# Redesigning a minibinder against a 4Fe-4S ferredoxin-type protein

The target was a 4Fe-4S ferredoxin-type domain-containing protein from Euryarchaeota.

Target sequence: MYAKDSLMSEKDGYVVVFGCKRCGKCKDICPVGAIYEENELAKIDPKKCNLCMKCIDECTNRSIIYME

Starting binder: PSIKDVFIDFLRDVIDDVGSEEAKDIIRDTLREVEKMPSVTKKDVVDTVNKLAEKVNDNDEALDILRDKFIKAWEVIKALDS

Predicted complex (target, then binder):
């Protein structure tokens, strides 16, 4: 399914962050730039996130969870 | 049950299990906000849990309880209006 001109809105789930340890690695890993920091904690923009799951695999604390 | 009903049950469950009074108070605030919402979507649930997890980020016990219970609650929530 092609995305609309301005945003890709529909996807097969959500990504949630529990207990970011401020390691900083996931924001550099995200190829679409969906990860940003607020209060030094990683946050994921659901509008940009493409569910690539690289951040989930990279997070050794398992702070990033895929919710189908 | 509605998404709101299930989410409220989830929040109450987390409050009961968490040992930290500070974390309980944070989660109670979140519960009050959700109770005031006329309706709750799946997107609302995800956004609320992300904010809650951020607020208790320095409490490992609260985070573990929140994550564990949310994974289970989400299985129910996702089935309600998929």
């Amino acid at each position: 399914m092609y995305a609309k001109d301005s945003l890709m809105s529909e996807k097969d789930g959500y990504v949630v962050v529990f207990g970011c340890k401020r390691c900083g690695k996931c924001k550099d890993i995200c190829p679409v730039g969906a990860i940003y920091e607020e209060n030094e904690l990683a946050k994921i923009d659901p509008k940009k996130c493409n569910l690539c799951m690289k951040c989930i695999d990279e997070c050794t604390n398992r702070s990033i969870i895929y919710m189908e | 049950p509605s998404i709101k009903d299930v989410f409220i049950d989830f929040l109450r469950d987390v409050i009961d299990d968490v040992g930290s009074e500070e974390a309980k108070d944070i989660i109670r605030d979140t519960l009050r906000e959700v109770e005031k919402m006329p309706s709750v979507t799946k997107k609302d649930v995800v956004d609320t849990v992300n904010k809650l997890a951020e607020k208790v980020n320095d409490n490992d016990e609260a985070l573990d309880i929140l994550r564990d219970k949310f994974i289970k609650a989400w299985e129910v929530i996702k089935a309600l209006d998929s």

All structures and binding outcomes here were computed predictions, not measurements.

## Design 1

K51D in helix 3, with D68N and A79V in helix 4, replaced binder residues that had no lasting target contact. With these substitutions, the binder was predicted to bind about as before. The new residues did not engage the target either, which probably explains the result. The starting binder remained the working design.

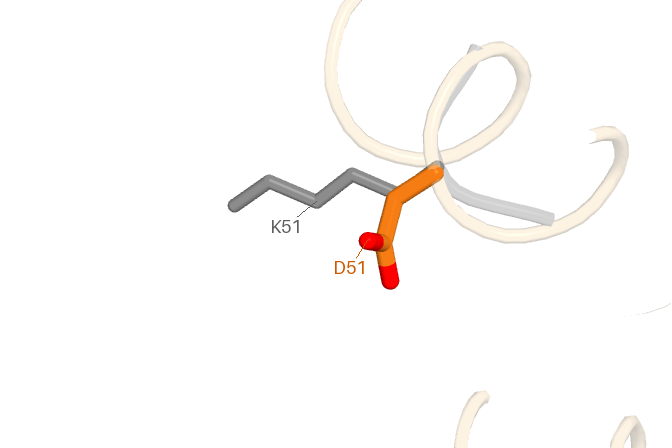
K51D, with the old side chain gray and the new one orange; target residues, blue in close-ups, are too distant to appear. Dashes in these pictures mark polar contacts in a single prediction; the text goes by what most predictions agree on, which may be fewer bonds.

## Design 2

L63R, R67K and F70L changed helix 4 residues that all rested on target F18, and on target G19, I65 and M67, respectively. The predicted outcome was no real change in binding, and none was kept. The replacements preserved that packing, plausibly because even arginine and lysine have long nonpolar stems. However, R63 put a positive charge near target K21, which lost its salt bridge to binder D60.

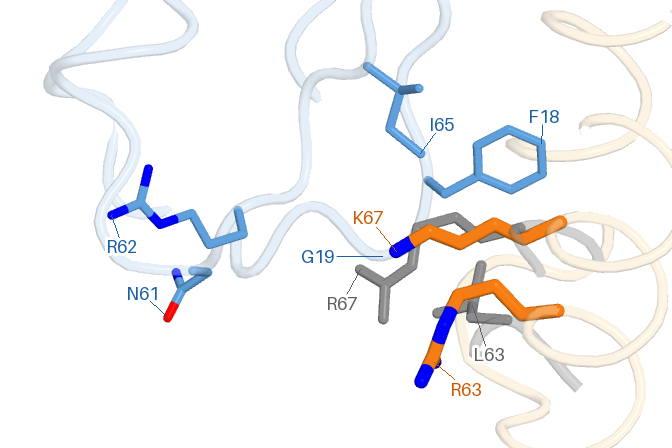
L63R and R67K with target F18, G19 and I65.

## Design 3

The substitutions were N50V, E54R and F70D. N50 had touched target V16 and hydrogen-bonded to the target V17 backbone. E54 had met target L41 and paired with target K43, close to the like-charged target E38, while F70 covered target F18 and M67.

Modelled binding was essentially unaltered, so the working design stood. V50 lost the backbone bond, R54 gained a salt bridge and a backbone bond with target E38, and D70 kept its position's partners. Gains and losses may have cancelled.

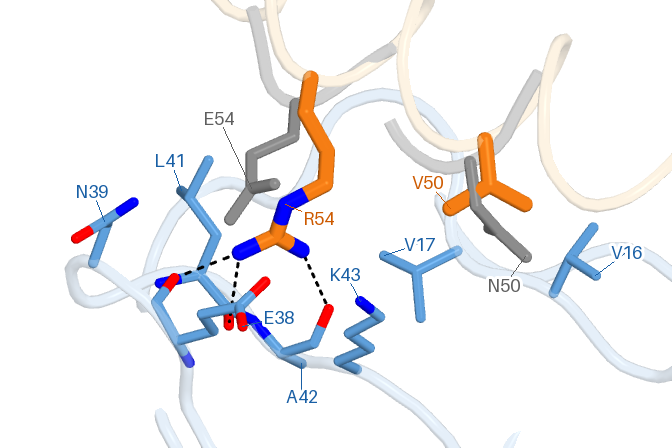
E54R and N50V with target V16, V17, E38, L41 and K43.

## Design 4

N50P and F70Q revisited two of those positions, alongside N57F. The binder's loop residue N57 had hydrogen-bonded to the backbone of target G19 and C20 and leaned on target L41. Predicted affinity decreased, and the set was dropped. Neither P50 nor F57 made the backbone bonds, and Q70 only grazed the target. Losing both polar anchors probably mattered, and proline may also have strained helix 3.

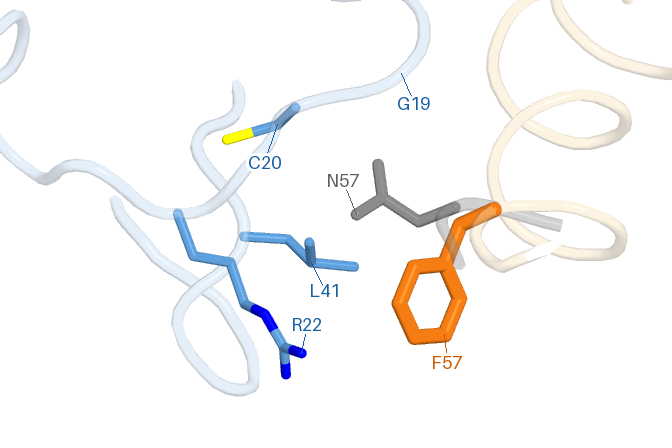
N57F with target G19, C20, R22 and L41.

## Design 5

K43L, E54N and K78N replaced a binder lysine that brushed target Y14 and the salt-bridge partners of target K43 and E68. Computed binding was about the same, and nothing was retained. L43 settled against target Y14 and P46, and N78 bonded to the target E68 backbone, perhaps offsetting the lost salt bridges.

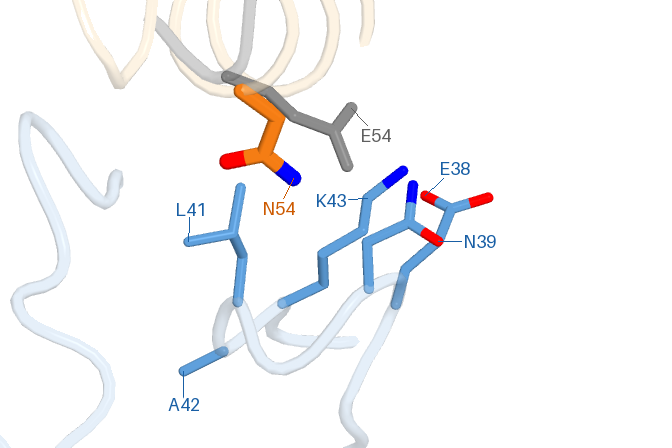
E54N with target E38, L41 and K43.

## Design 6

V6A and G19K altered binder residues outside the interface, while E54A removed the carboxylate near target E38, L41 and K43. The binder was predicted to be neither tighter nor looser, so the working design stayed. A54 hardly reached the target. The glutamate's attraction to target K43 may have been balanced by repulsion from target E38.

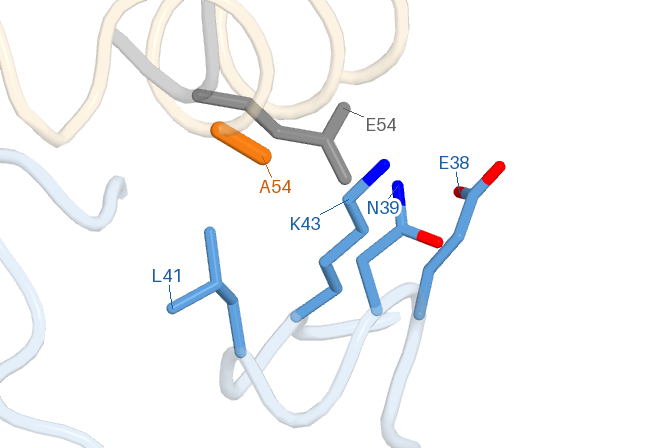
E54A with target E38, N39, L41 and K43.

## Design 7

E54A returned with N50Q, at the contact with target V16 and V17, and D60P, at the salt bridge to target K21. Given these substitutions, the binder was expected to bind better, and it became the working design.

Q50 hydrogen-bonded to the backbones of both target V17 and I44 and added packing on target V17 and K43, while P60 made no steady contact. Glutamine's extra methylene plausibly let its amide span two target strands, although its effect was not isolated.

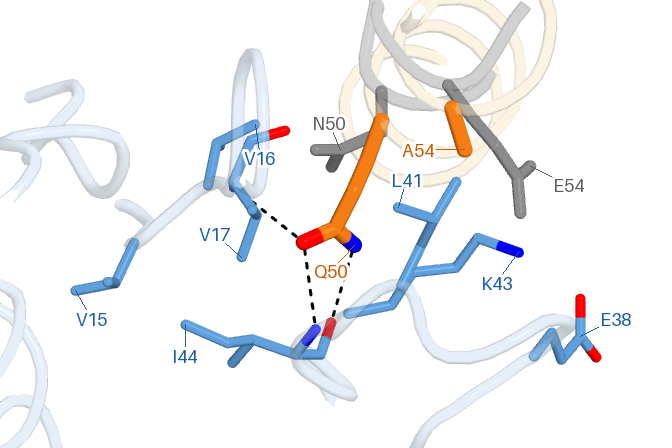
N50Q and E54A with target V16, V17, E38, K43 and I44.

## Design 8

K43E, V49I and D58T came next. Binder K43 now lay on target Y14 and P46, V49 touched target F18, and D58 paired with target R22. The computed outcome was a gain in binding, and all three were carried forward.

E43 and I49 kept the same partners, whereas T58 gave up the salt bridge. Glutamate may suit the neighbourhood of target K47 better than lysine does, and the larger isoleucine may cover the aromatic ring more fully.

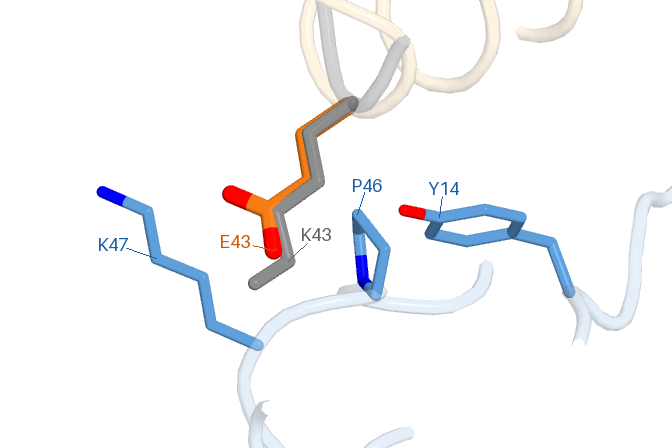
Binder K43E with target Y14, P46 and K47.

## Design 9

K42G, F70A and I71K changed residues that touched the target at Y14, at F18 and M67, and at M67, respectively. Predicted binding was greatly reduced, and the set was discarded. G42 lost contact, A70 and K71 merely skimmed the surface, and helix 3 lost packing on target P46 and V16. Stripping this much nonpolar contact probably outweighed the new backbone bonds from binder W74 and K78.

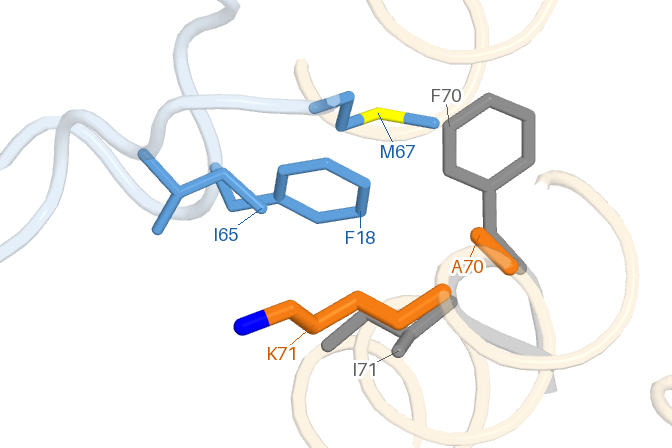
F70A and I71K with target F18, I65 and M67.

## Design 10

I49K and L66V altered two partners of target F18, while N57Q lengthened the residue touching target L41 and bonded to the target C20 backbone. Predicted affinity fell sharply against the working design, which was retained. The complex could not be modelled reliably, so no new contacts could explain the loss.

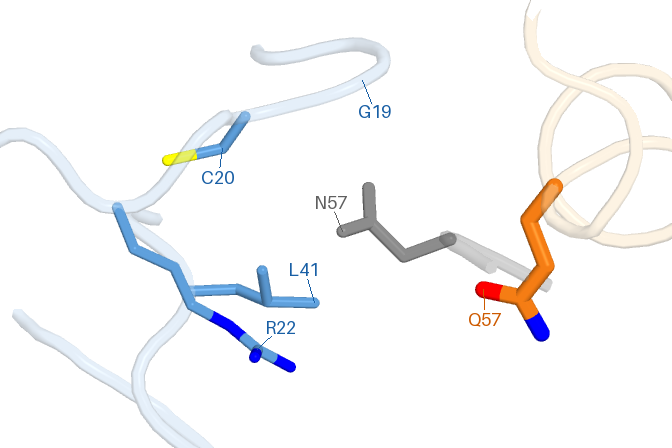
N57Q with target G19, C20, R22 and L41.

## Design 11

I49K and N57Q were tried again, now with K42M at a contact with target Y14. Predicted binding was much weaker, again without a trustworthy placement, and the set was dropped. Suspicion falls on the shared pair: lysine would bring charge against target F18, and glutamine might overshoot the backbone that asparagine reached. Their effects could not be separated.

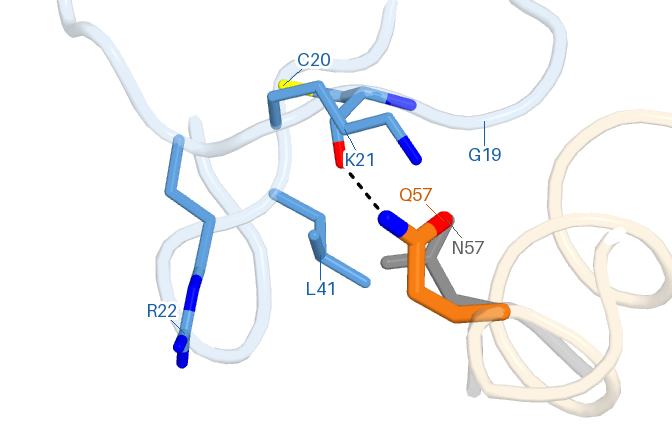
N57Q with target G19, C20, K21, R22 and L41.

## Design 12

P1S and I8K changed residues away from the interface, and D47N neutralized one resting on target P46. Together they made a predicted tighter binder, which became the working design. N47 still rested on target P46, and S1 and K8 made no lasting contact, so the contacts do not explain the gain.

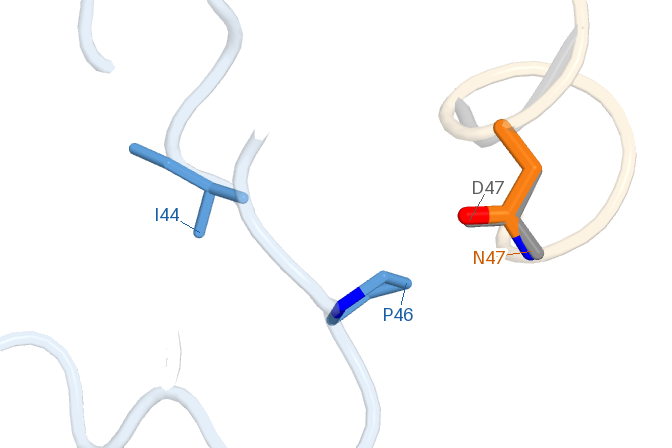
D47N with target I44 and P46.

## Design 13

E43K and N47D reversed earlier substitutions, accompanied by R67K. E43 had touched target P46 and K47, N47 target P46, and R67 target F18. With these changes the binder was expected to bind far worse, and none was kept.

Binder K43 now lay against target K47, D47 lost its contact, and K67 touched target F18 and I65. Since R67K had been tolerated in design 2, the reversals are the likelier cause, perhaps through repulsion between the adjacent lysines.

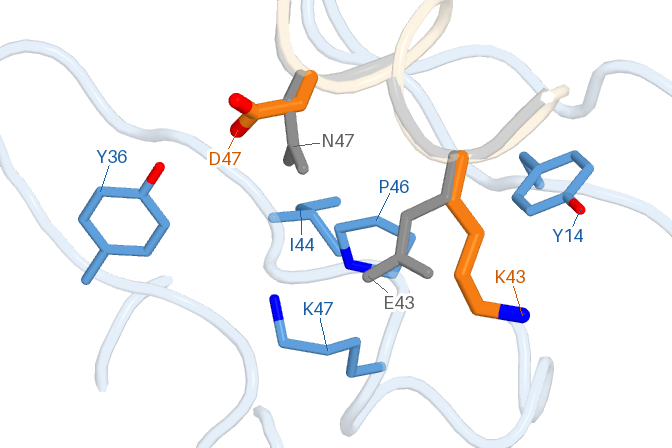
E43K and N47D with target Y14, P46 and K47.

## Design 14

E43K, Q50N and P60D restored three starting residues. E43 had touched target P46 and K47, Q50 had linked target V17 and I44, and P60 had no partner. The predicted outcome was a large loss of binding, so the working design stood.

N50 no longer bonded to target I44, and helix 3 lost its packing on target P46. Recovering the salt bridge between D60 and target K21 apparently could not compensate.

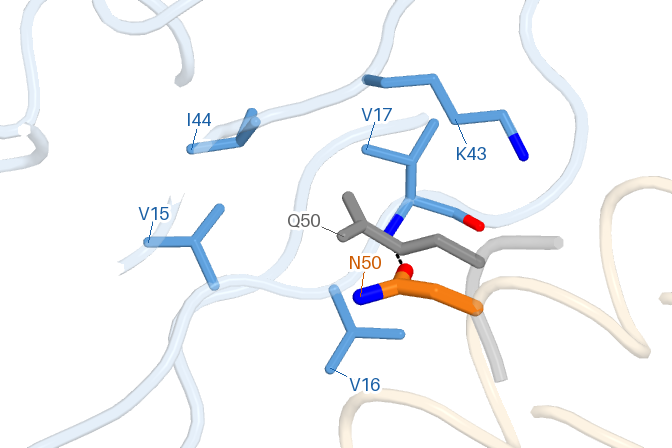
Q50N with target V16, V17, K43 and I44.

## Design 15

N47R, A53M and F70Y enlarged residues touching the target at P46, at F18, and at F18 and M67, respectively. Modelled binding was strongly reduced, and the set was rejected. All three kept their partners, and R47 added a salt bridge to target D45, but binder L66 and I71 lost contact with target F18 and I65, respectively. Crowding around target F18 is one possible explanation.

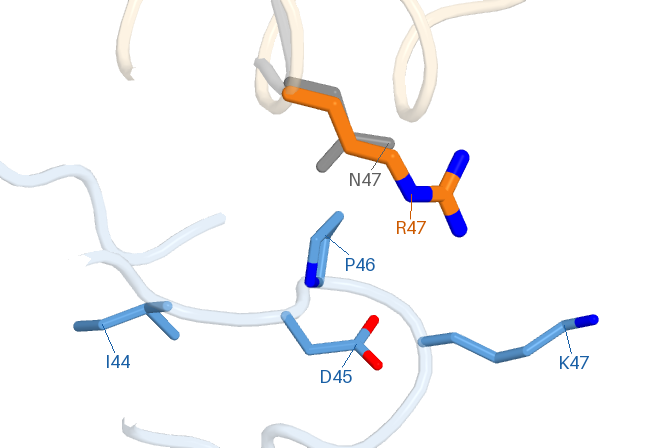
N47R with target I44, D45, P46 and K47.

## Design 16

K42I, Q50V and R67Q replaced a partner of target Y14, the link between target V17 and I44, and a partner of target F18. Computed affinity decreased steeply, leaving the working design unchanged. No dependable binding arrangement emerged. Valine cannot supply glutamine's side-chain hydrogen bonds, but this explanation is tentative, since V50 was tolerated in design 3, where it replaced asparagine and came with R54.

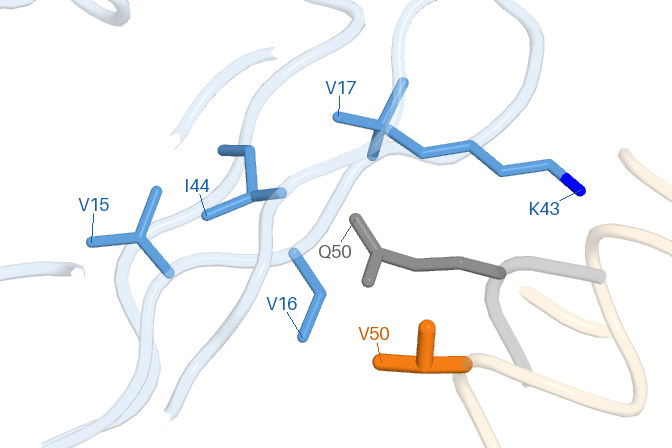
Q50V with target V16, V17, K43 and I44.

## Design 17

K51D, L66I and A79E were combined. K51 by now lay against target K43, L66 touched target F18, and A79 had no partner. Predicted binding was stronger, and this became the working design.

D51 formed a salt bridge with target K43 despite the nearby target E38, I66 stayed on target F18, and E79 remained unengaged. Turning a like-charge pair into an attraction plausibly helped, though the other substitutions may have contributed. In design 1, D51 had made no contact, so its value probably depended on the intervening changes.

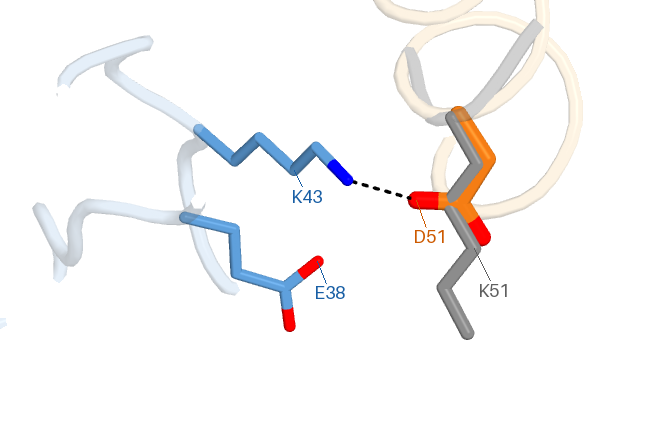
K51D with target E38 and K43.

## Design 18

L63A, I66W and K78H came together. L63 had covered target F18 and G19, I66 had touched target F18, and K78 had paired with target E68. The result was predicted to be a much looser binder and was set aside.

A63 scarcely reached target G19, W66 stayed on target F18, and H78 traded the salt bridge for a backbone bond and packing. Binder N57 also lost its hold on target C20 and L41, suggesting that the redistributed bulk displaced the loop.

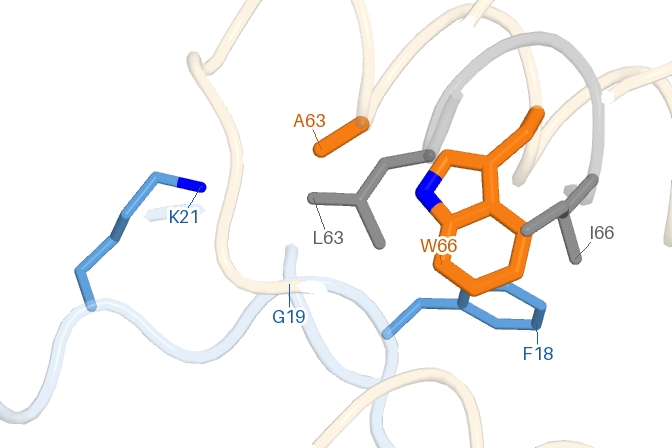
L63A and I66W with target F18, G19 and K21.

## Design 19

N47T, I49M and W74A changed partners of target P46 and F18, and a tryptophan that covered target Y14 and M67 while bonding to the target E68 backbone. Given these substitutions, the binder was expected to bind far worse, and none was adopted. T47 lost contact, M49 stayed on target F18, and A74 retained only target M67. Losing the broad indole ring probably contributed, although it was not tested alone.

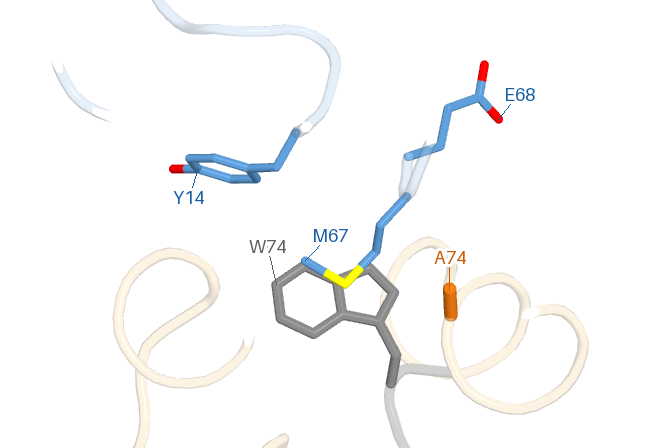
W74A with target Y14, M67 and E68.

## The resulting binder

Design 17 was the best overall, with much stronger predicted binding than the start and a confidently modelled interface. It carried P1S, I8K, K43E, D47N, V49I, N50Q, K51D, E54A, D58T, D60P, L66I and A79E.

Final sequence: SSIKDVFKDFLRDVIDDVGSEEAKDIIRDTLREVEKMPSVTKEDVVNTIQDLAAKVNTNPEALDIIRDKFIKAWEVIKELDS

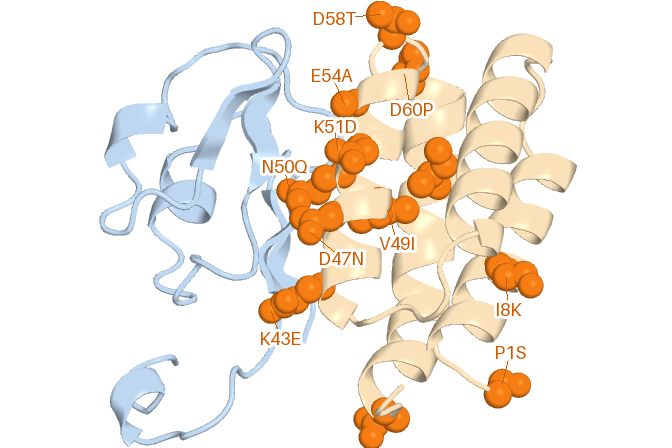
The final complex, with the target pale blue, the binder pale orange and side chains that differ from the start as orange spheres.

## What this target wants from a binder

Because substitutions came in groups, preferences at single positions are inferences. The predictions favored snug nonpolar packing around target F18, supplied by binder I49, A53, L63, I66 and the stem of R67. They also favored covering target Y14 and M67 with binder K42, V46, F70, I71 and the large aromatic W74, although position 70 tolerated leucine and aspartate in early designs.

Among polar contacts, they favored amides of the right length to reach the target backbone: Q50 for target V17 and I44, and N57 for target C20. Acidic binder residues at 43 and 51 suited target K47 and K43, respectively, with a neutral N47 against target P46. The starting salt bridges from binder positions 54, 58 and 60 appeared dispensable.

The predictions disfavored combinations that restored lysine at binder position 43, put charge at 49, disrupted the amide anchors, added much bulk at 53 or 66, or cut 63, 70 or 74 down to alanine.